# Fitting an antibody to a charged face of chorismate mutase

How does an antibody grip a surface where acidic and basic side chains crowd around small nonpolar patches? Covering the patches sheds water, but any charge buried along the way needs a new partner. That is the problem at this mostly helical site on chorismate mutase from Alphaproteobacteria.

Target sequence: MTECRDLAEVRRNIDRLDEAIVGLLAERAGFVSQAARFKDEEQAVVVPERIEAIISRVRHLATDRGCDADLMEALYRGMIDAFIAYERGVWRAAHPKR

Starting antibody Fv: VH: QVQLQESGPGLVKPSETLSLTCTVSGGSISDGDDSWGWIRQPPGKGLEWIGSIYSGRTTLYNPSLKSRVTISVDTSKNQFSLKMNSMTAADTAVYYCARQEIRSLRGSPGAEVSVLAYWGQGTLVTVSS VL: QSALTQPPSVSGAPGQRVAISCTGSSANFGVYDFFHWYQQLPRTAPKLLIYGNNNRPSGVPDRFSGSQSGTSASLVITGLQPEDEADYFCQSYLSAYYPYVFGTGTKVTVL

In silico complex, binder last:
Amino acid sequence: MTECRDLAEVRRNIDRLDEAIVGLLAERAGFVSQAARFKDEEQAVVVPERIEAIISRVRHLATDRGCDADLMEALYRGMIDAFIAYERGVWRAAHPKR
Amino acid sequence: QVQLQESGPGLVKPSETLSLTCTVSGGSISDGDDSWGWIRQPPGKGLEWIGSIYSGRTTLYNPSLKSRVTISVDTSKNQFSLKMNSMTAADTAVYYCARQEIRSLRGSPGAEVSVLAYWGQGTLVTVSS
Amino acid sequence: QSALTQPPSVSGAPGQRVAISCTGSSANFGVYDFFHWYQQLPRTAPKLLIYGNNNRPSGVPDRFSGSQSGTSASLVITGLQPEDEADYFCQSYLSAYYPYVFGTGTKVTVL
């Protein structure tokens, strides 16, 4: 962990990380969009059991990296809902309903 | 066929802790991707989800109850349990345990939903001094 | 106020058609738009009746059907029978923090 000398240095590191995070999320959105195109039927339904499996995995990852697992869970619960909604939107656009 | 049975006290005094157990038979609580939940119904009223426990032991609770609810699993007894602290008269209800099951949608391979597929018979818990 | 609102009661004569609405107050019910229905006979536990808007579990008669539009869903009973007199609850997903939201419930009376 880099020890910053002042608030300006903290803000520069956060800005750099935000650019990397957006890049990763954009890549993830691209694969979610591809998944939607390969499905004949709408596949991105909300299944709490599968969401909780992801949450369990990311809490473990956070703990291994010395990160607050409660923080990572909160971020992932919001992110999972957003990506499921995004995938459903992409799928619906490719499969107009009657 | 999976069967569920609630057990615990029918009467709880105000401010005390409710402790209920759901015994699962006809299936293993530690197998599969299914999950286990608690639901309550005040007399003459509707259904309220209390919380659930999932295969990774992750728990999720109704936000309005979260501060006083704990759900746990005892795999050696094939049981899961509900603890609810600080009981009040408003908590008087029939308490159900349920198996939350992933179901495939007809005509949609790979499309799935989660449903409360199997319910116990329910146990009335009255909160009274 | 519940996030899923149903009429308190509906009634019909034997053989008739009744419909039960389930109206979501959150846009999320239109985004994640799968609704389930449970039947609760008097003094019994709820039983899964319809899932994923219009799927019937084995043993549920085909006179029960469901549909979804926007943030709302509907359960329809055709050929109403005396044994259909029960309470009916819809249920849907609101968010990853609240995946099991029940409707307010509807009592069906067979006249």

Numbering runs sequentially along each chain, without an antibody numbering scheme. Every structure and binding outcome here comes from computation, not measurement. Each variant is built on, and compared with, the best design so far.

## Variant 1

Q: What follows from changing heavy-chain tyrosine 54 to aspartate and isoleucine 102 to leucine?

A: Predicted binding is weaker. Originally Tyr54 covers target Pro48, Glu49 and Glu52, while Ile102 meets target Val47 and Glu49. The variant cannot be placed reliably, though aspartate beside those glutamates plausibly suffers repulsion.

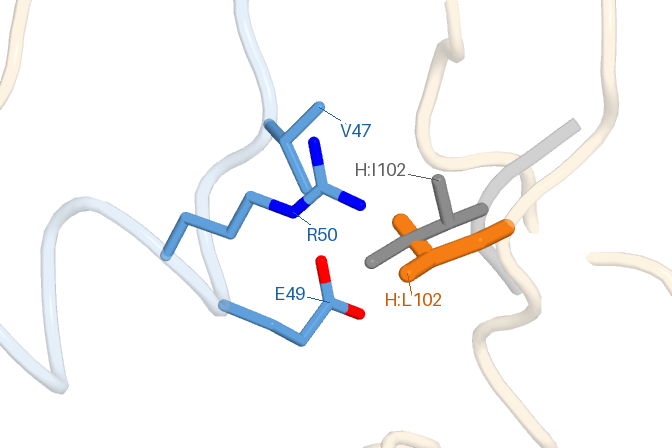
Heavy-chain isoleucine 102 to leucine near target Val47, Glu49 and Arg50, with the old side chain gray, the new orange and target residues blue. In every panel, a dashed line is a polar contact in that particular model; the text counts only contacts that most of the models share.

## Variant 2

Q: What about heavy-chain leucine 60 to arginine, with light-chain tyrosine 93 to isoleucine and alanine 96 to leucine?

A: The score is essentially level, so nothing is kept. The pose shifts, and Leu96 nestles among target Ile51, Ile80, Asp81 and Ile84. However, both light-chain positions lose their hydrogen bonds, and Arg60 approaches the like-charged target Arg77. Gains and losses may cancel.

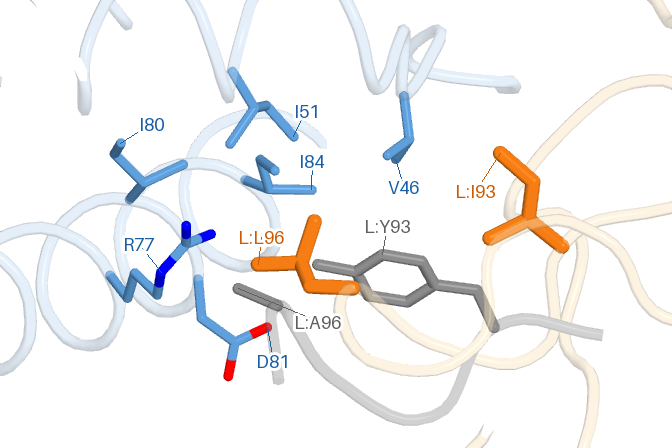
Light-chain alanine 96 to leucine and tyrosine 93 to isoleucine, near target Val46, Ile51, Asp81 and Ile84.

## Variant 3

Q: How does heavy-chain threonine 58 to glutamine fare alongside light-chain glycine 30 to glutamate and tyrosine 97 to phenylalanine?

A: The calculation strongly favors it, and all three swaps carry forward. The longer Gln58 adds a hydrogen bond to target Glu52. Glu30 takes over a backbone hydrogen bond to target Arg92 from light-chain Val31. Phe97, lacking the hydroxyl, touches target Ala74 as well as Arg77. Each could contribute, but none is tested alone.

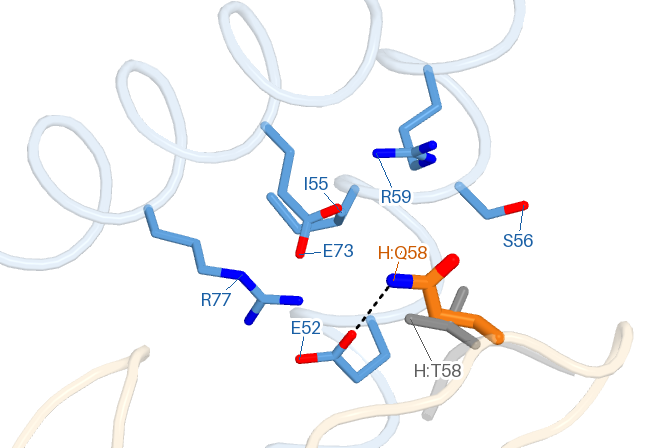
Heavy-chain threonine 58 to glutamine near target Glu52, Ile55 and Ser56.

## Variant 4

Q: Suppose heavy-chain tyrosine 54 and threonine 59 both become asparagine, and serine 114 becomes aspartate?

A: Predicted binding is much weaker. Asn54 only grazes the glutamates that the ring covered, and position 59 stays peripheral. Asp114 loses serine's hydrogen bond to target Glu49, as expected when a negative charge replaces a donor.

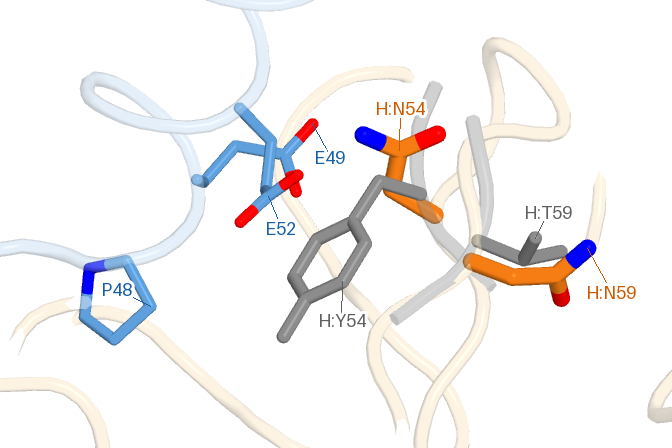
Heavy-chain tyrosine 54 and threonine 59 to asparagine, near target Pro48, Glu49 and Glu52.

## Variant 5

Q: What comes of heavy-chain leucine 105 to isoleucine and serine 114 to glycine, plus light-chain tyrosine 93 to proline?

A: This variant is inferior by the score. Gly114 has no hydroxyl to offer target Glu49. Pro93 gives up tyrosine's contacts with target Val46, Pro48, Ile51 and Asp81. Position 105, already marginal, drifts out of contact.

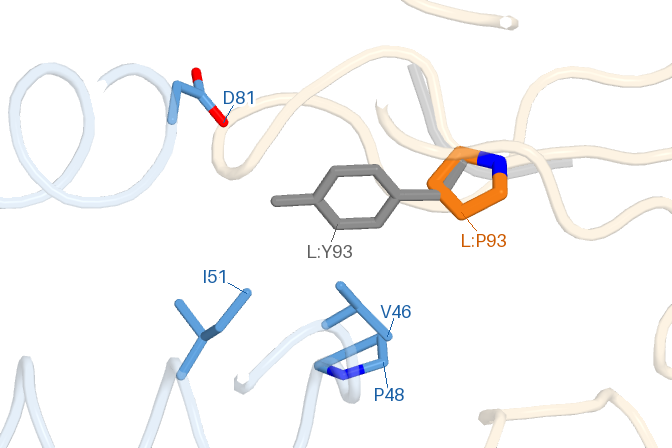
Light-chain tyrosine 93 to proline near target Val46, Pro48, Ile51 and Asp81.

## Variant 6

Q: And heavy-chain threonine 59 to glycine and serine 114 to threonine, with light-chain phenylalanine 97 to tyrosine?

A: The calculation heavily disfavors them. Thr114 keeps the hydrogen bond to target Glu49, Tyr97 loses target Ala74, and Gly59 sheds only faint contacts. These small changes do not readily explain so large a drop.

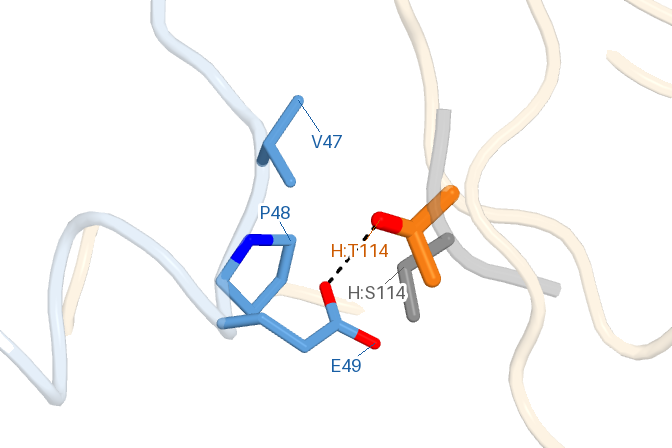
Heavy-chain serine 114 to threonine near target Val47, Pro48 and Glu49.

## Variant 7

Q: What happens with heavy-chain tyrosine 54 to leucine and light-chain phenylalanine 34 to tryptophan?

A: The result is far inferior by the score. Leu54 touches the same residues as tyrosine, and Trp34 trades target Val45 for Ala44, hydrogen bonding to its backbone. Yet heavy-chain Gln58 and Ser114 lose their bonds to target Glu52 and Glu49, suggesting that the altered shapes unsettle the fit.

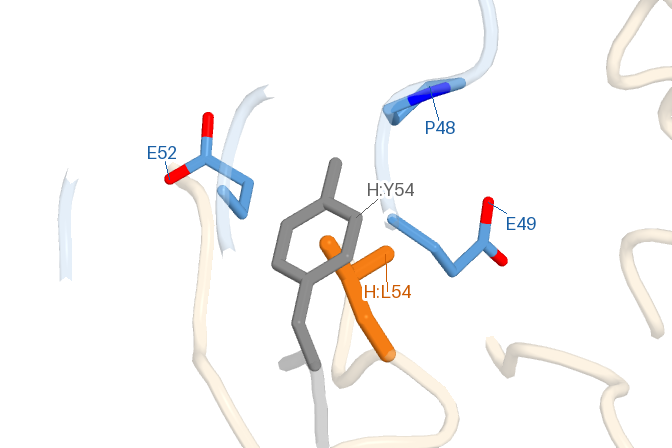
Heavy-chain tyrosine 54 to leucine near target Pro48, Glu49 and Glu52.

## Variant 8

Q: Where do heavy-chain glycine 110 to serine and light-chain aspartate 33 to proline lead?

A: They lead to weaker predicted binding. Position 110 exchanges a backbone hydrogen bond to target Gln43 for a bond to Glu41. Pro33 rests against target Arg88 but cannot replace aspartate's salt bridges to Arg88 and Arg92, the likelier cost.

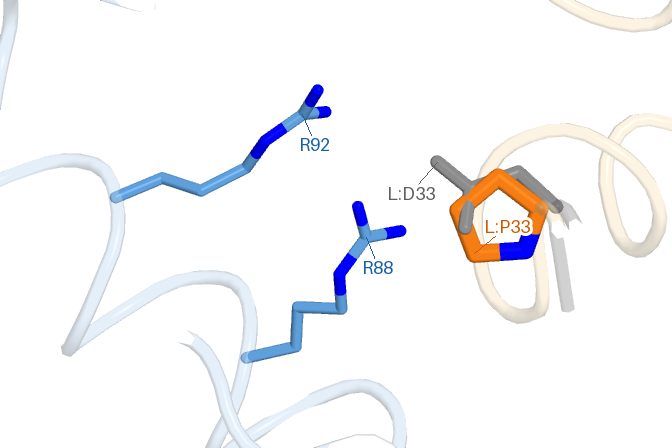
Light-chain aspartate 33 to proline near target Arg88 and Arg92.

## Variant 9

Q: How do heavy-chain glutamine 58 to serine and light-chain valine 31 to leucine compare?

A: The pair is disfavored by the calculation. Ser58 still hydrogen bonds to target Glu52 but no longer lies against it, so reach may matter. Leu31 adds contact with target Arg88, while neighboring light-chain Tyr32 loses its packing against target Asp81.

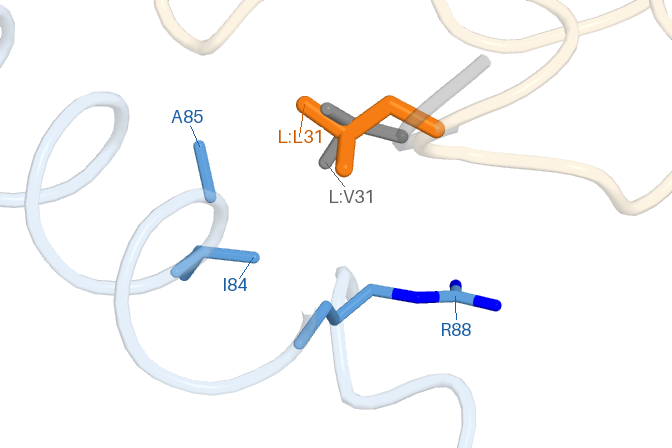
Light-chain valine 31 to leucine near target Ile84, Ala85 and Arg88.

## Variant 10

Q: What if heavy-chain glutamine 100 becomes histidine, light-chain valine 31 isoleucine, and light-chain tyrosine 93 threonine?

A: Predicted binding is about unchanged, and the swaps are dropped. His100 stays marginal, while Ile31 gains target Ile84 but loses the backbone bond to Arg88. Thr93 makes no lasting contact, and light-chain Ala96 now meets target Ile51. Tyrosine therefore seems dispensable at 93.

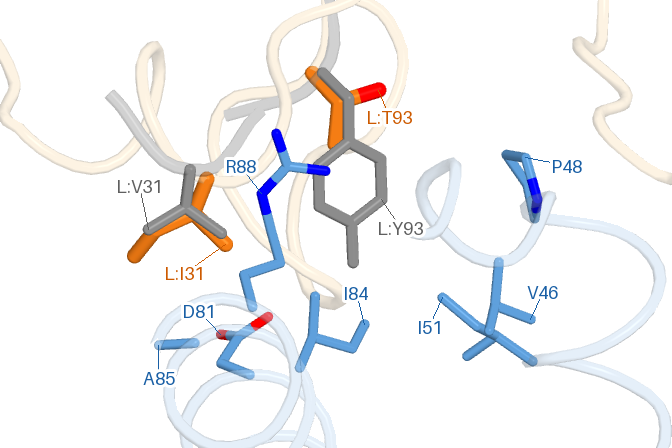
Light-chain valine 31 to isoleucine and tyrosine 93 to threonine, near target Ile51, Asp81, Ile84 and Ala85.

## Variant 11

Q: What results from light-chain tyrosine 32 to isoleucine, serine 95 to leucine and tyrosine 100 to proline?

A: Predicted binding falls sharply, and no dependable pose emerges. Tyr32 had covered target Val46 and Ile84 and hydrogen bonded to Asp81, which Ser95 only brushed. Tyr100 had rested on target Pro48. Removing both rings may leave too little support.

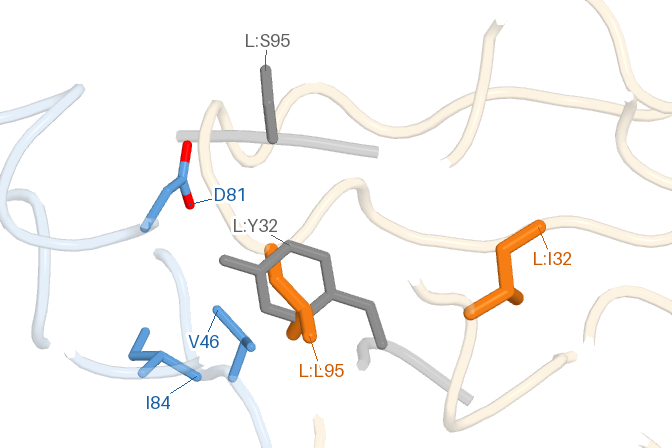
Light-chain tyrosine 32 to isoleucine and serine 95 to leucine, overlaid on the earlier pose near target Val46, Asp81 and Ile84.

## Variant 12

Q: How about heavy-chain glutamate 112 to isoleucine and serine 114 to leucine, with light-chain proline 99 to alanine?

A: By the score this is greatly inferior, and its placement is uncertain. Nonpolar side chains cannot reproduce Glu112's salt bridge to target Arg50 or Ser114's bond to target Glu49. Alanine also offers target Pro48 less surface than Pro99 did.

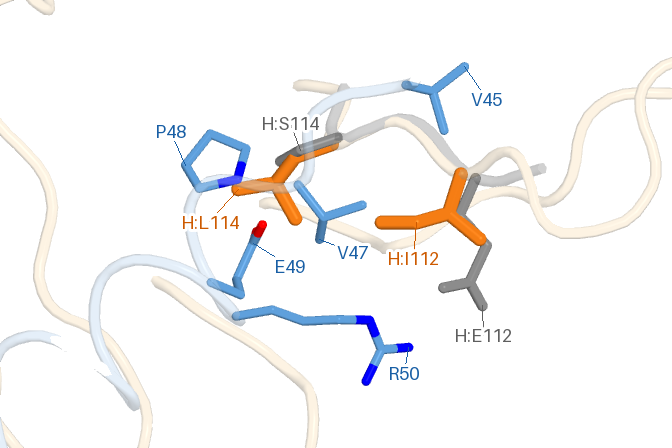
Heavy-chain glutamate 112 to isoleucine and serine 114 to leucine, overlaid on the earlier pose near target Pro48, Glu49 and Arg50.

## Variant 13

Q: What follows heavy-chain glycine 110 to proline, with light-chain tyrosine 32 to aspartate and phenylalanine 97 to isoleucine?

A: The variant is strongly disfavored by the calculation. Asp32 forms a salt bridge to target Arg88, but light-chain Asp33 loses its own, and tyrosine's contacts vanish. Pro110 drops the backbone bond to target Gln43, and Ile97 misses target Ala74. The new charge seems merely to displace an existing pairing.

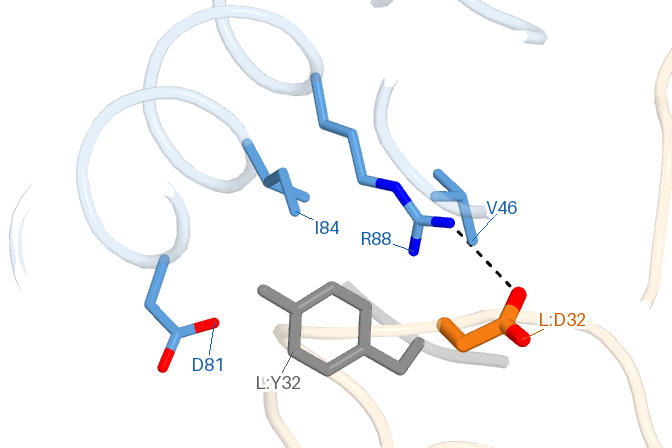
Light-chain tyrosine 32 to aspartate near target Val46, Asp81, Ile84 and Arg88.

## Variant 14

Q: What do heavy-chain proline 109 to glutamate and light-chain phenylalanine 97 to tyrosine do?

A: They weaken predicted binding. Position 109 loses a faint touch on target Gln43, and Tyr97 again keeps target Arg77 but misses Ala74. The hydroxyl may suit this spot poorly, although removing proline could also loosen the heavy-chain loop.

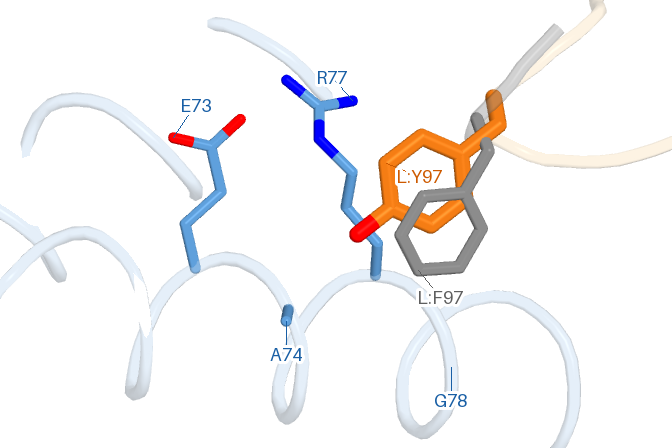
Light-chain phenylalanine 97 to tyrosine near target Ala74, Arg77 and Gly78.

## Variant 15

Q: Suppose heavy-chain tyrosine 54 becomes leucine and glutamine 58 histidine, while light-chain tyrosine 32 becomes lysine?

A: The design is inferior by a wide margin in the score, with no trustworthy pose. The swaps disturb residues holding target Glu52 and Asp81 at once. Lysine might pair with Asp81, but it also brings positive charge near target Arg88.

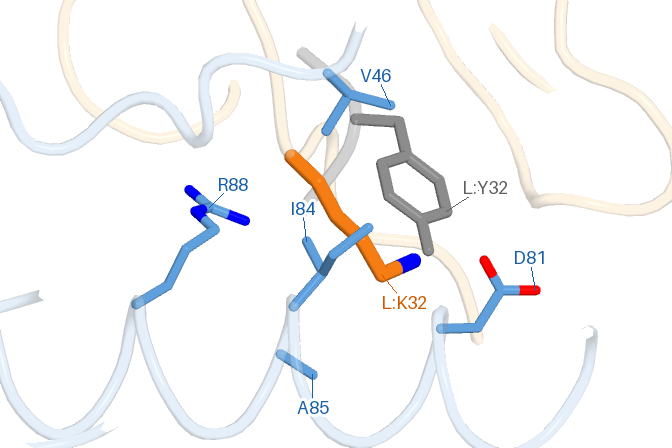
Light-chain tyrosine 32 to lysine near target Asp81, Ile84 and Arg88.

## Variant 16

Q: What is the effect of heavy-chain glutamine 100 to methionine with light-chain tyrosine 93 to isoleucine?

A: Predicted binding is stronger, and both swaps carry forward. Met100, like glutamine, only skims target Glu49. Ile93 keeps target Pro48 but gives up Val46, Ile51 and the bond to Asp81. Nearby contacts rearrange: light-chain Val31 gains target Ile84, and heavy-chain Tyr54 trades target Pro48 for Ala53. The contacts do not clearly explain the gain; packing within the antibody might contribute.

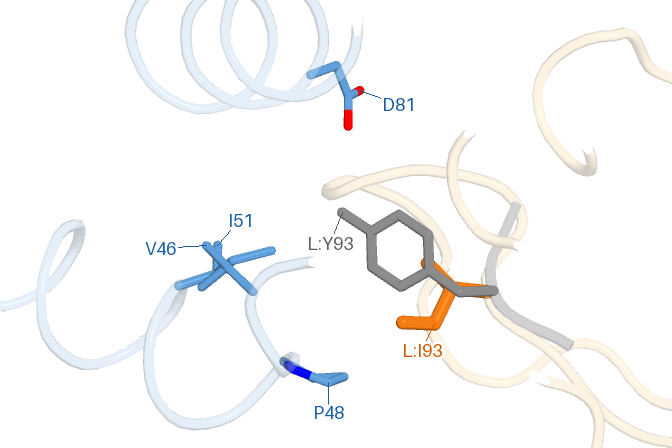
Light-chain tyrosine 93 to isoleucine near target Val46, Pro48, Ile51 and Asp81.

## Variant 17

Q: What about light-chain tyrosine 32 to glycine and tyrosine 100 to tryptophan?

A: The calculation disfavors this by a large margin. Trp100 preserves contact with target Pro48, but Gly32 abandons target Val45, Asp81 and Ile84. The missing ring and hydroxyl are the likelier cause.

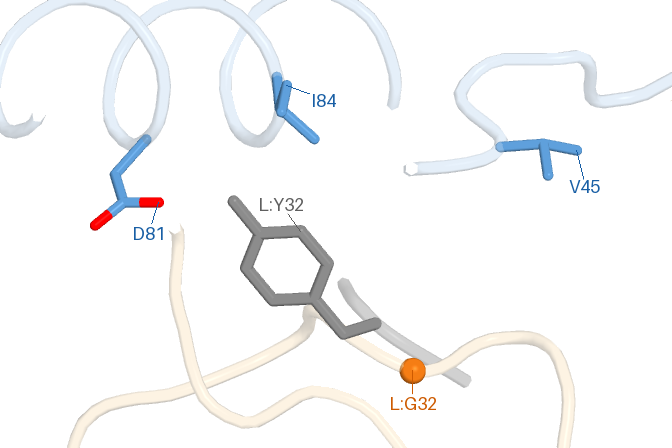
Light-chain tyrosine 32 to glycine near target Val45, Asp81 and Ile84.

## Variant 18

Q: How do heavy-chain leucine 60 to aspartate and isoleucine 102 to tyrosine fare?

A: Predicted binding is far weaker. Leu60 lies against both target Glu52 and Arg77, so aspartate gains a salt bridge to the arginine while crowding the glutamate with like charge. Tyr102 adds target Val47 to its Glu49 contact. Either repulsion or the added bulk could be responsible.

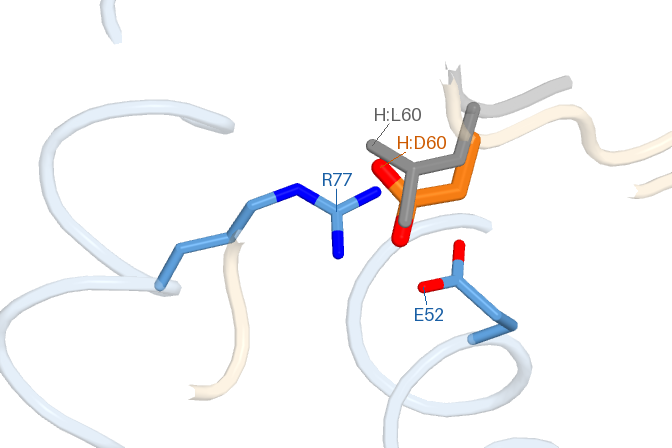
Heavy-chain leucine 60 to aspartate near target Glu52 and Arg77.

## What the target asks of a binder

The best design overall is variant 16, carrying heavy-chain Gln58 and Met100 with light-chain Glu30, Ile93 and Phe97. It is far superior to the start by the score, and its modelled interface is moderately confident.

Final sequence: VH: QVQLQESGPGLVKPSETLSLTCTVSGGSISDGDDSWGWIRQPPGKGLEWIGSIYSGRQTLYNPSLKSRVTISVDTSKNQFSLKMNSMTAADTAVYYCARMEIRSLRGSPGAEVSVLAYWGQGTLVTVSS VL: QSALTQPPSVSGAPGQRVAISCTGSSANFEVYDFFHWYQQLPRTAPKLLIYGNNNRPSGVPDRFSGSQSGTSASLVITGLQPEDEADYFCQSILSAFYPYVFGTGTKVTVL

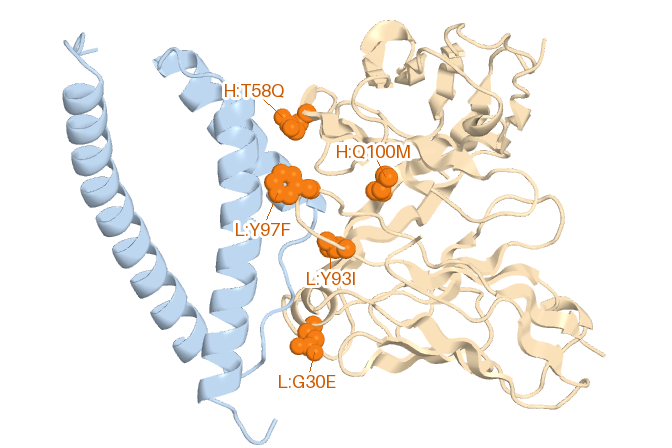
The final complex, with the target pale blue, the binder pale orange and side chains changed from the start as orange spheres.

Because swaps come in groups, lessons about single positions are inferences. Around target Pro48, Glu49 and Glu52, the predictions favor heavy-chain Tyr54 for cover, with Ser114 and Gln58 as neutral hydrogen-bond donors. They favor acidic partners for the target's Arg50, Arg88 and Arg92, supplied by heavy-chain Glu112 and light-chain Asp33.

Light-chain Tyr32 appears central, combining a ring against target Ile84 with a hydrogen bond to Asp81; every variant replacing it is strongly disfavored. Phenylalanine is preferred at light-chain 97, beside target Ala74 and Arg77, while light-chain 93 accommodates the smaller isoleucine.

The predictions argue against removing the tyrosines at heavy-chain 54 and light-chain 32, or trading established polar pairings for nonpolar bulk. They also give no reason to add charge at heavy-chain 60, where either sign meets a like charge on the target.